Client: My target is a bacterial DNA-binding response regulator: MKILIVEDDRKTAALLSGALSQEGFEVDVVNDGEAGLQRALRERFEALLVDIMLPGRDGLSLVREMRRLGNVTPVIMLSARGEVEQRVEGLNAGADDYLPKPFAISELLARLRSLLRRQSVAKHTVFSIADLTYDPASCETRRGGKRVELSRRERLLLECLLKAEGRVVSRRDIIGTVWEYDFDPGTNLVDVYVRRLREKVDRDRPQPLIQTVRGLGYALRHQS

My starting design is an 83-residue minibinder: SEPEIVERDFRDFQQINIKFLEKFPGQPQAVNFVKQQAADADEFLGGKSPEIAEFLEELQASLGNPDASEEEIKQFLEDALNQ

Computed backbone of the complex, before any changes:
Amino acid sequence: MKILIVEDDRKTAALLSGALSQEGFEVDVVNDGEAGLQRALRERFEALLVDIMLPGRDGLSLVREMRRLGNVTPVIMLSARGEVEQRVEGLNAGADDYLPKPFAISELLARLRSLLRRQSVAKHTVFSIADLTYDPASCETRRGGKRVELSRRERLLLECLLKAEGRVVSRRDIIGTVWEYDFDPGTNLVDVYVRRLREKVDRDRPQPLIQTVRGLGYALRHQS
Amino acid sequence: SEPEIVERDFRDFQQINIKFLEKFPGQPQAVNFVKQQAADADEFLGGKSPEIAEFLEELQASLGNPDASEEEIKQFLEDALNQ
């Protein structure tokens, strides 16, 4: 996981970078708000740690501009001031959390891990297995780099199988997830939609990804 | 071929919904399920055959008609399946 620190105090930046690196994060540091904004727009980060007081573009302006441009990367604001008005201002600018100085590194890590856990659940990343990708935000599906057109129900089925991460999903669970019914319709509906999905994503492929597990259900698996 | 796949998928749609109505007679969930399936079929098949698009439009009208019986809807599906 890659974190960007936007902090002009080099001692503070080094301390944060060292602590985060010890926890297994990949860490980049910039020392002013404009550089921070440009890096956040050009590269993907899992989160930003942004000091409010920065030379040039301040931290509030950085976050506002990120959000205006549609960048939703999680942000923790760091501030020497703990006043309620500054906390509200930071959150209104679009920050996800606010941490007044002085703070313990353990407190920062706890907040960061909590934020990343929530964003991992709520923030949609592109699902992938082998050369199949699905982006739930855009509804775009690709196999071998080529766009594959799926209906809404076919996309929901694909997502259901992707979220199972290679586990078998029963026909009943597929019905409950994709059609939102809690009873068994007693028909081959799931089988028909799996066939349609296979015809679009696995047709003429040397290694099909959608597997039937007889008597149990379906799985999406890569066998290299 | 594309025409054969379209005909197969339409036949599957009809058979699935006939069987579902037979299995769950008189249940409001059965009619709601068929409504969902008709909307899905319209998305998937309606642009590929004017005849299927017209059929699905007529089916949706029947599903929205409080005077239409479940048996009439099933018969409508069966009649189209046998053509």

Where do they meet?

Consultant: The binder's first two helices cover a largely hydrophobic stretch of the target from Trp179 to Val192, flanked by Arg153, Arg195 and Arg196. Any residue numbered above 83 is the target's, and the others we discuss are the binder's. All structures and binding outcomes here are computed predictions, not measurements. Each mutant is compared with its parent, the best design so far.

Client: Phe33 rests against target Tyr181 and Leu189, while Gln37 hydrogen-bonds to Trp179 and touches Leu189. Would leucine in place of Phe33 and serine in place of Gln37 leave binding unaffected?

Consultant: No, predicted binding drops, and the parent stays. No reliable bound arrangement emerges, but both side chains shrink, which may leave Leu189 poorly covered.

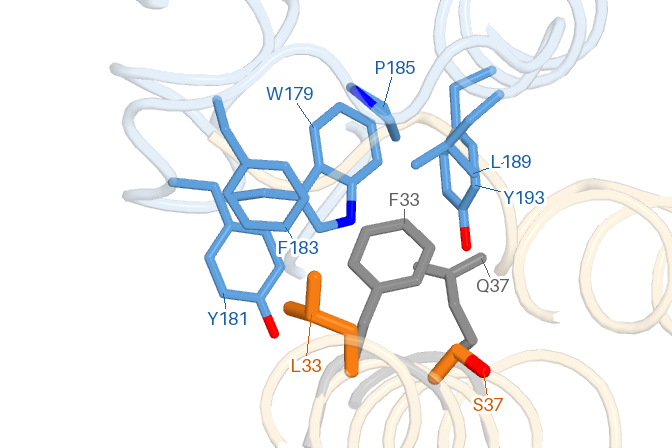
Leucine in place of Phe33 and serine in place of Gln37, overlaid on the parent's pose near target Trp179, Tyr181 and Leu189, with old side chains gray, new ones orange and target residues blue. Dashes in these pictures mark polar contacts in a single prediction; the description keeps to bonds found in a majority of the models.

Client: Phe24 lies against target Phe183 and Pro185. How would you sort glutamate in place of Phe24, plus tyrosine in place of Gln37, the partner of Trp179: stronger, weaker or no change?

Consultant: Weaker, by prediction, so neither is kept. The mutant's placement is uncertain. A charge beside hydrophobic residues could be costly, as could the bulky tyrosine.

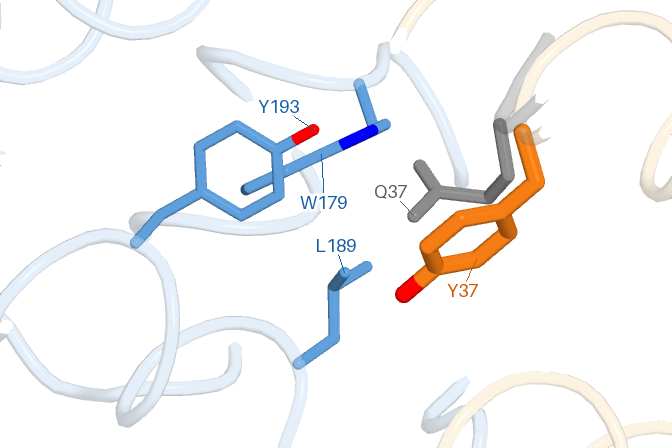
Tyrosine in place of Gln37, overlaid on the parent's pose near target Trp179, Leu189 and Tyr193.

Client: Phe44, on the second helix, leans on target Arg196. Is glutamate in place of Phe44 harmful or helpful?

Consultant: Very helpful, the prediction says, and this becomes the parent. Glu44 forms a salt bridge with Arg196 and hydrogen-bonds to target Ser151 and Tyr193. A carboxylate probably suits this cluster of hydroxyls and positive charge far better than a nonpolar ring does.

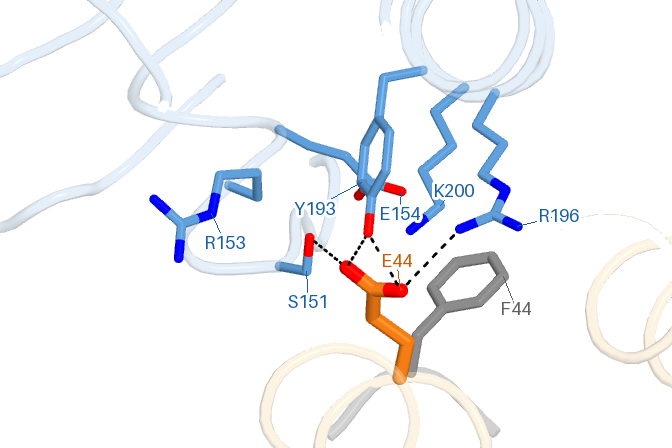
Glutamate in place of Phe44, among target Ser151, Tyr193 and Arg196.

Client: Gln36 hydrogen-bonds to target Tyr181, while Glu43 touches Ser151 and bonds to the backbone of Arg152. Is binding unaffected by glutamate in place of Gln36 and aspartate in place of Glu43?

Consultant: Yes, essentially, as modelled, and the parent stays. Glu36 keeps the Tyr181 bond, while the shorter Asp43 hardly reaches its neighbours, suggesting those contacts contribute little.

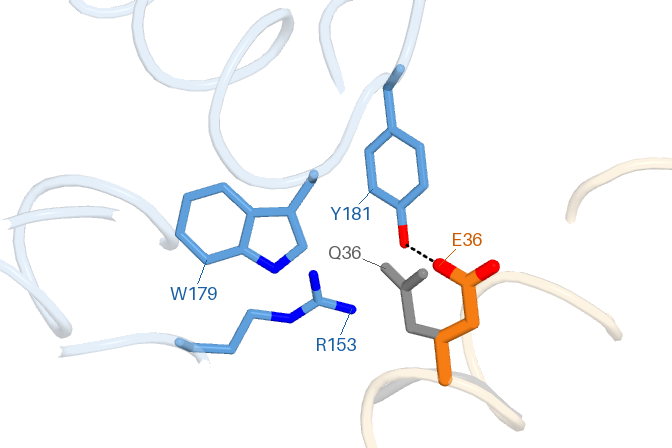
Glutamate in place of Gln36, near target Arg153, Trp179 and Tyr181.

Client: Phe20 contacts target Phe183 and Pro185, and Phe24 now touches Pro185. Which bin takes asparagine in place of Phe20 with methionine in place of Phe24: stronger, weaker or unchanged?

Consultant: Much weaker in the prediction, with no dependable pose, so the pair is dropped. Asparagine is polar and a poor helix former, so it may be ill suited to a helical position facing hydrophobic residues.

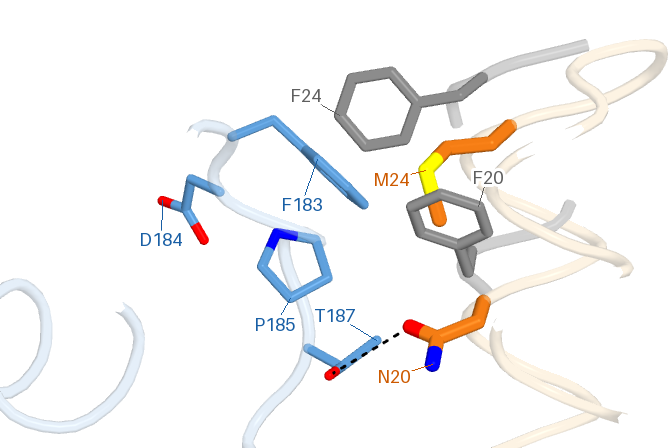
Asparagine in place of Phe20 and methionine in place of Phe24, near target Phe183 and Pro185.

Client: Asp9 makes salt bridges with target Arg195 and Arg196. Does tyrosine in place of Asp9 harm or help?

Consultant: It harms predicted binding badly and is not kept. The binder finds no convincing position, probably because a large neutral ring cannot stand in for a compact acid between arginines.

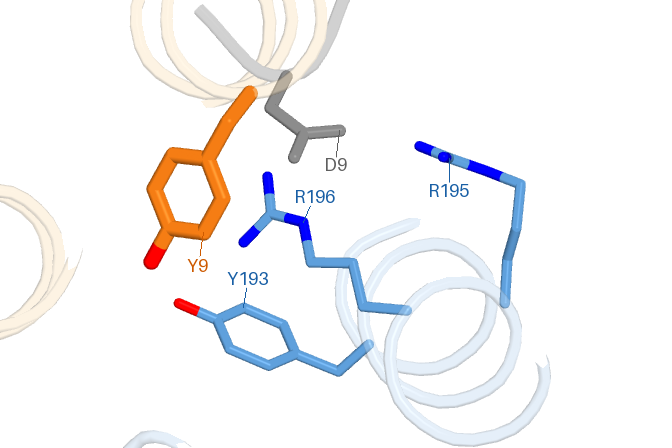
Tyrosine in place of Asp9, beside target Arg195 and Arg196.

Client: Back to the phenylalanines around target Pro185. Would valine in place of Phe20 with methionine in place of Phe24 leave binding as it is?

Consultant: No, computed binding rises, making this the parent. Val20 only grazes target Pro185 and Thr187, Met24 meets Phe183, and binder Lys19 gains a hydrogen bond to the backbone of Gly186. Only position 20 separates this from the asparagine mutant, so a small nonpolar side chain seems preferred there, perhaps letting the target loop settle.

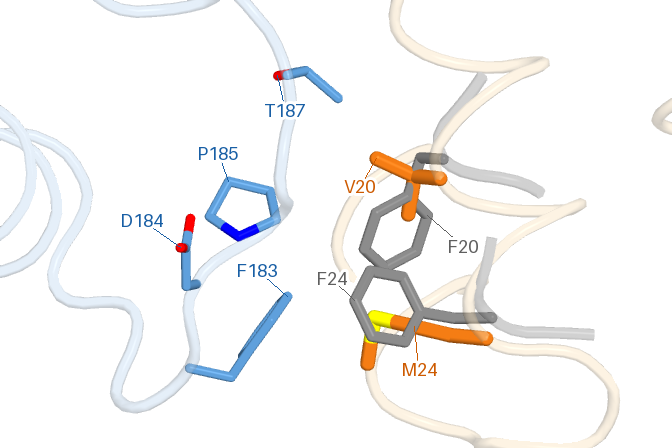
Valine in place of Phe20 and methionine in place of Phe24, near target Phe183, Pro185 and Thr187.

Client: With Asp9 bridging target Arg195 and Arg196, and Met24 on Phe183, is glutamate in place of Asp9 plus isoleucine in place of Met24 stronger, weaker or the same?

Consultant: A weaker binder is expected, so the parent holds. Ile24 still touches Phe183, but Glu9 pairs only with Arg196. The longer acid may fit less well, though isoleucine could share the blame.

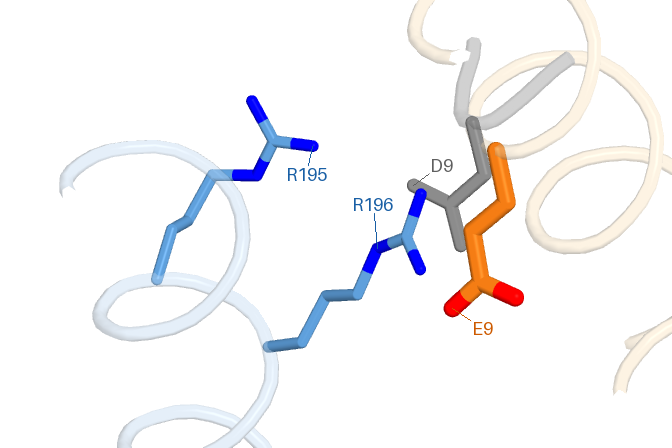
Glutamate in place of Asp9, beside target Arg195 and Arg196.

Client: Ile16 sits on target Thr187 and Leu189, and Phe33 nestles among Tyr181, Phe183, Pro185 and Leu189. Is histidine in place of Ile16 with methionine in place of Phe33 harmful or helpful?

Consultant: Very harmful, according to the prediction, and neither carries forward. There is no trustworthy pose to inspect. Adding polarity and removing a ring may both disturb the hydrophobic centre of the interface.

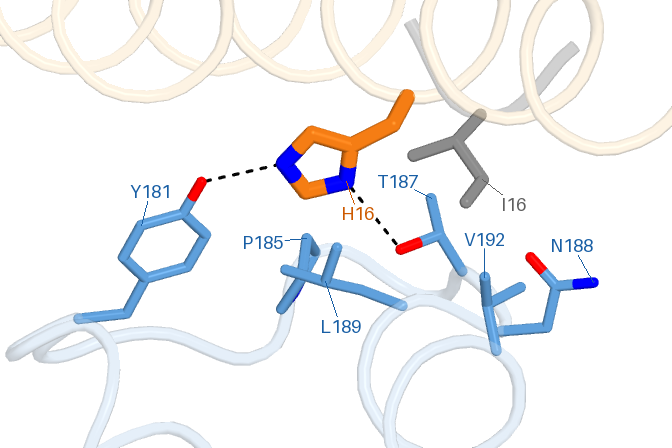
Histidine in place of Ile16, near target Thr187, Leu189 and Val192.

Client: Lys19 bonds to target Gly186 and touches Thr187, while Gln29 contacts Phe183. Is binding indifferent to arginine in place of Lys19 and arginine in place of Gln29?

Consultant: No, predicted binding falls sharply, and the parent stays. Arg19 keeps the bond but leaves Thr187, while Arg29 holds Phe183 and adds a salt bridge to target Asp182. These contacts don't explain so large a loss.

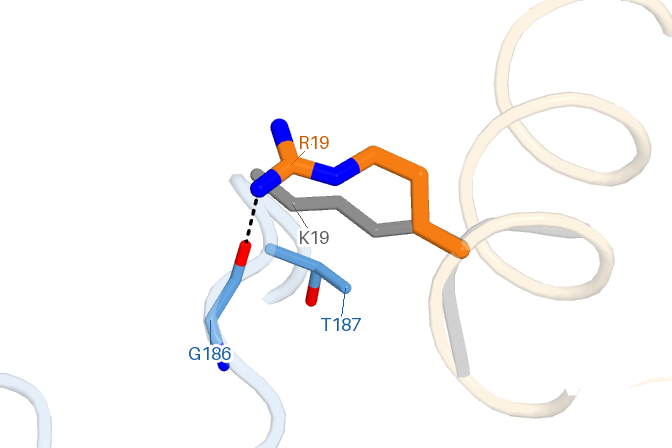
Arginine in place of Lys19, near target Gly186 and Thr187, with the parent overlaid on the mutant's pose.

Client: Met24 touches target Phe183. Where does phenylalanine in place of Met24 belong: stronger, weaker or no change?

Consultant: No change is predicted, so methionine remains. The ring reaches both Phe183 and Pro185 without benefit. This suggests that Val20 accounts for the gain when positions 20 and 24 change together.

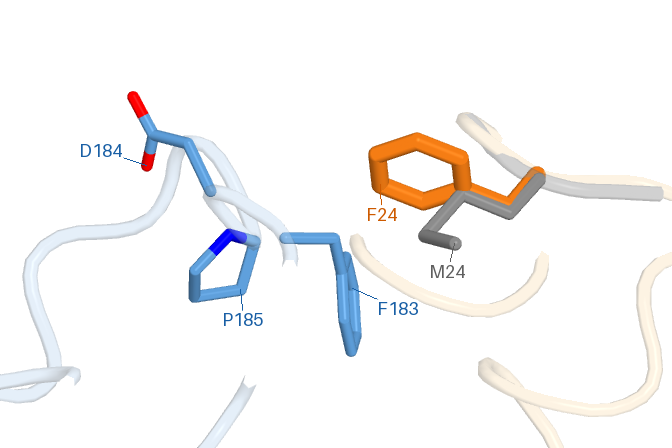
Phenylalanine in place of Met24, near target Phe183 and Pro185.

Client: Asp12 touches target Val192 and pairs with Arg195, while Glu44 engages Ser151, Tyr193 and Arg196. Do methionine in place of Asp12 and serine in place of Glu44 hurt or help?

Consultant: They hurt modelled binding greatly and are set aside. Met12 retains only Val192, and Ser44 scarcely reaches Ser151 and Arg196. Losing the salt bridges is the likely cause, though the two effects cannot be separated.

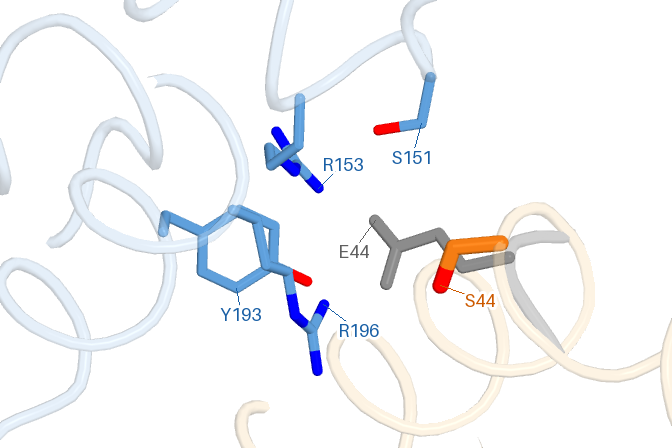
Serine in place of Glu44, near target Ser151, Tyr193 and Arg196.

Client: Consider glutamine in place of Asp12, the partner of target Arg195, with tryptophan in place of Phe33, on the patch around Tyr181. Is binding unaffected?

Consultant: No, it is expected to drop steeply, so the parent stands. Gln12 hydrogen-bonds to Arg195 and Arg196, and Trp33 keeps the patch while bonding to Tyr181. However, neither position 12 nor Asp9 now forms a salt bridge with Arg195. Neutral bonds may be poor substitutes, or the larger ring may shift the binder.

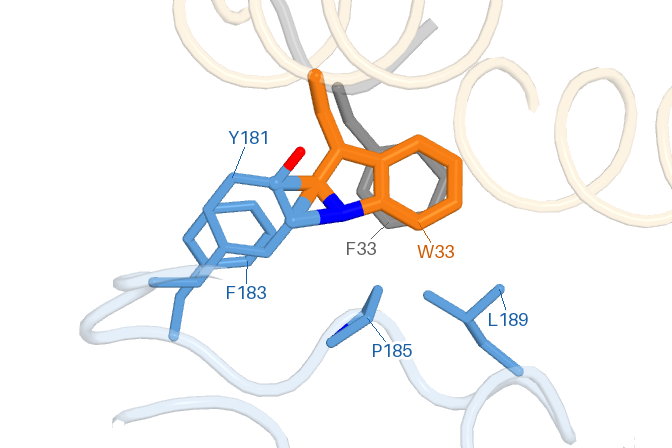
Tryptophan in place of Phe33, among target Tyr181, Phe183, Pro185 and Leu189.

Client: Phe33 covers that same patch, and Gln37 now bonds to target Tyr181 and touches Leu189. Sort tyrosine in place of Phe33 with tyrosine in place of Gln37: stronger, weaker or unchanged?

Consultant: Far weaker, as computed, and neither is kept. Tyr33 loses Pro185 and Leu189, and Tyr37 lacks the Tyr181 bond. The added bulk plausibly stops the second helix from seating closely.

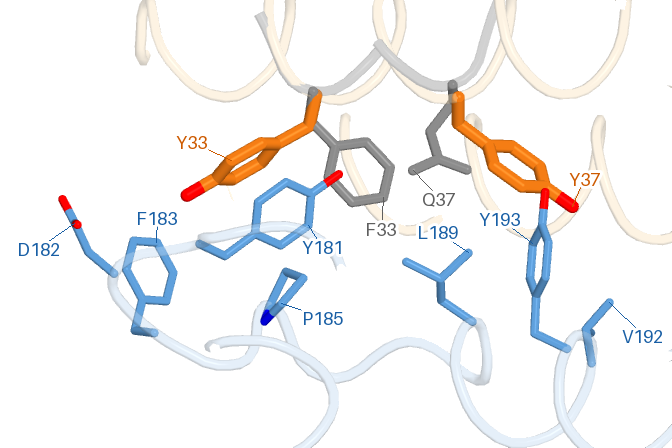
Tyrosine in place of both Phe33 and Gln37, near target Tyr181, Phe183 and Leu189.

Client: In this parent Gln36 bonds to target Arg153 and touches Tyr181, while Asn65 has no lasting target contact. Is asparagine in place of Gln36 with aspartate in place of Asn65 harmful or helpful?

Consultant: Neither, the prediction suggests, so the parent stays. Asn36 merely brushes Tyr181, and Asp65 finds no partner either. The contacts at position 36 appear dispensable.

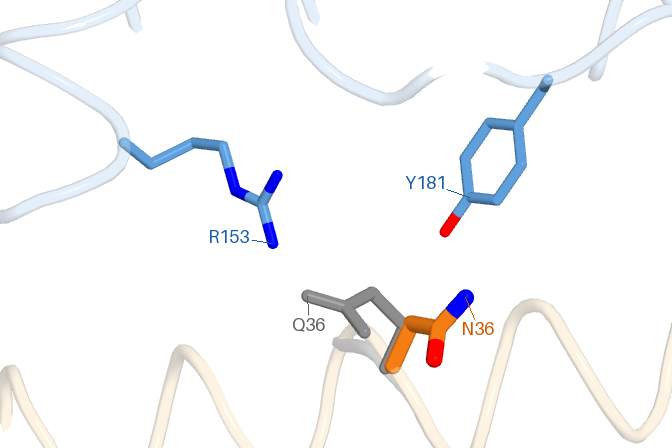
Asparagine in place of Gln36, near target Arg153 and Tyr181.

Client: Ile16 rests on target Thr187 and Leu189, and Gln36 on Arg153 and Tyr181. Would threonine in place of Ile16 and glutamate in place of Gln36 leave binding unaffected?

Consultant: No, predicted binding is much weaker, and both are dropped. Thr16 loses Leu189, while Glu36 bonds to Tyr181 and pairs with target Arg87. Since an earlier mutant tolerates Glu36, lost hydrophobic contact at position 16 is the likelier cause.

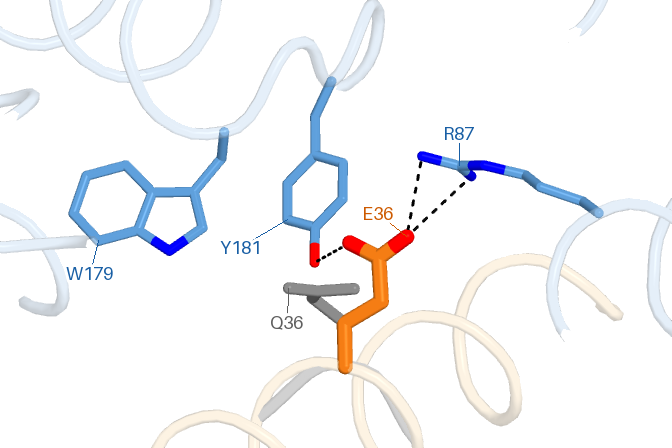
Glutamate in place of Gln36, near target Arg87 and Tyr181, with the parent overlaid on the mutant's pose.

Client: Neither Gln14, on the first helix, nor Ser62, on the third, consistently touches the target. Is leucine in place of Gln14 with lysine in place of Ser62 stronger, weaker or no different?

Consultant: Stronger, by prediction, and it becomes the parent. Neither new residue steadily meets the target, and Lys19 loses its Gly186 bond, so the contacts offer no explanation. Both replacements suit helices and might steady the binder's fold.

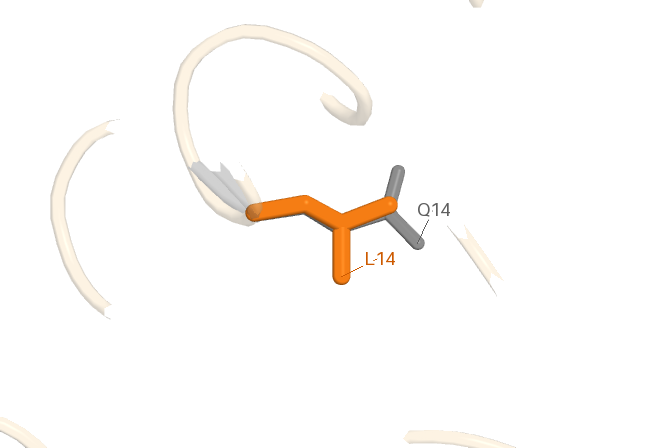
Leucine in place of Gln14, with no target residue close enough to show.

Client: Which design comes out best overall?

Consultant: That one, which carries Leu14, Val20, Met24, Glu44 and Lys62 and is predicted to bind far better than the start: SEPEIVERDFRDFLQINIKVLEKMPGQPQAVNFVKQQAADADEELGGKSPEIAEFLEELQAKLGNPDASEEEIKQFLEDALNQ

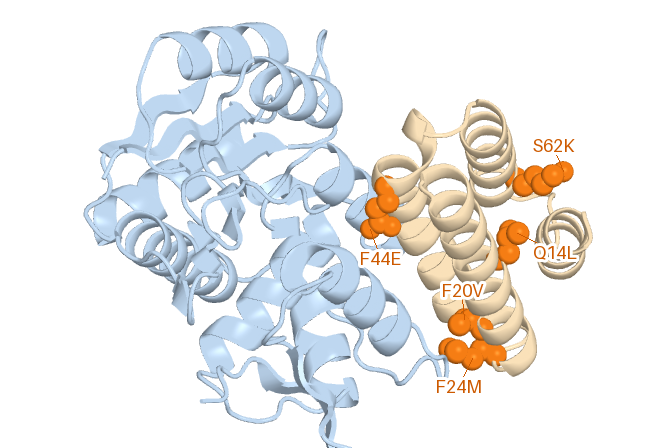
The whole final complex, with the target pale blue, the binder pale orange and side chains that differ from the start as orange spheres.

Client: So what does this target want from a binder?

Consultant: The predictions favor a hydrophobic centre bordered by well-placed acids. Binder Asp9, Asp12 and Glu44 answer target Arg195 and Arg196, with the clearest evidence at positions 9 and 44. Binder Ile16 and Phe33 cover target Leu189 and the neighbouring loop, alongside Gln37, although these three only ever change in company with another replacement. Position 20 does best with small, nonpolar valine, and position 24 accepts methionine or phenylalanine. Positions 36 and 43 tolerate similar polar residues, while Leu14 and Lys62 help as a pair from outside the interface.

The predictions argue against removing those acids, putting polar residues at 16 or 20, enlarging the side chains at 33 and 37, or placing arginines at both 19 and 29. They favor preserving the central fit and the existing charge pairs over adding a salt bridge at the rim.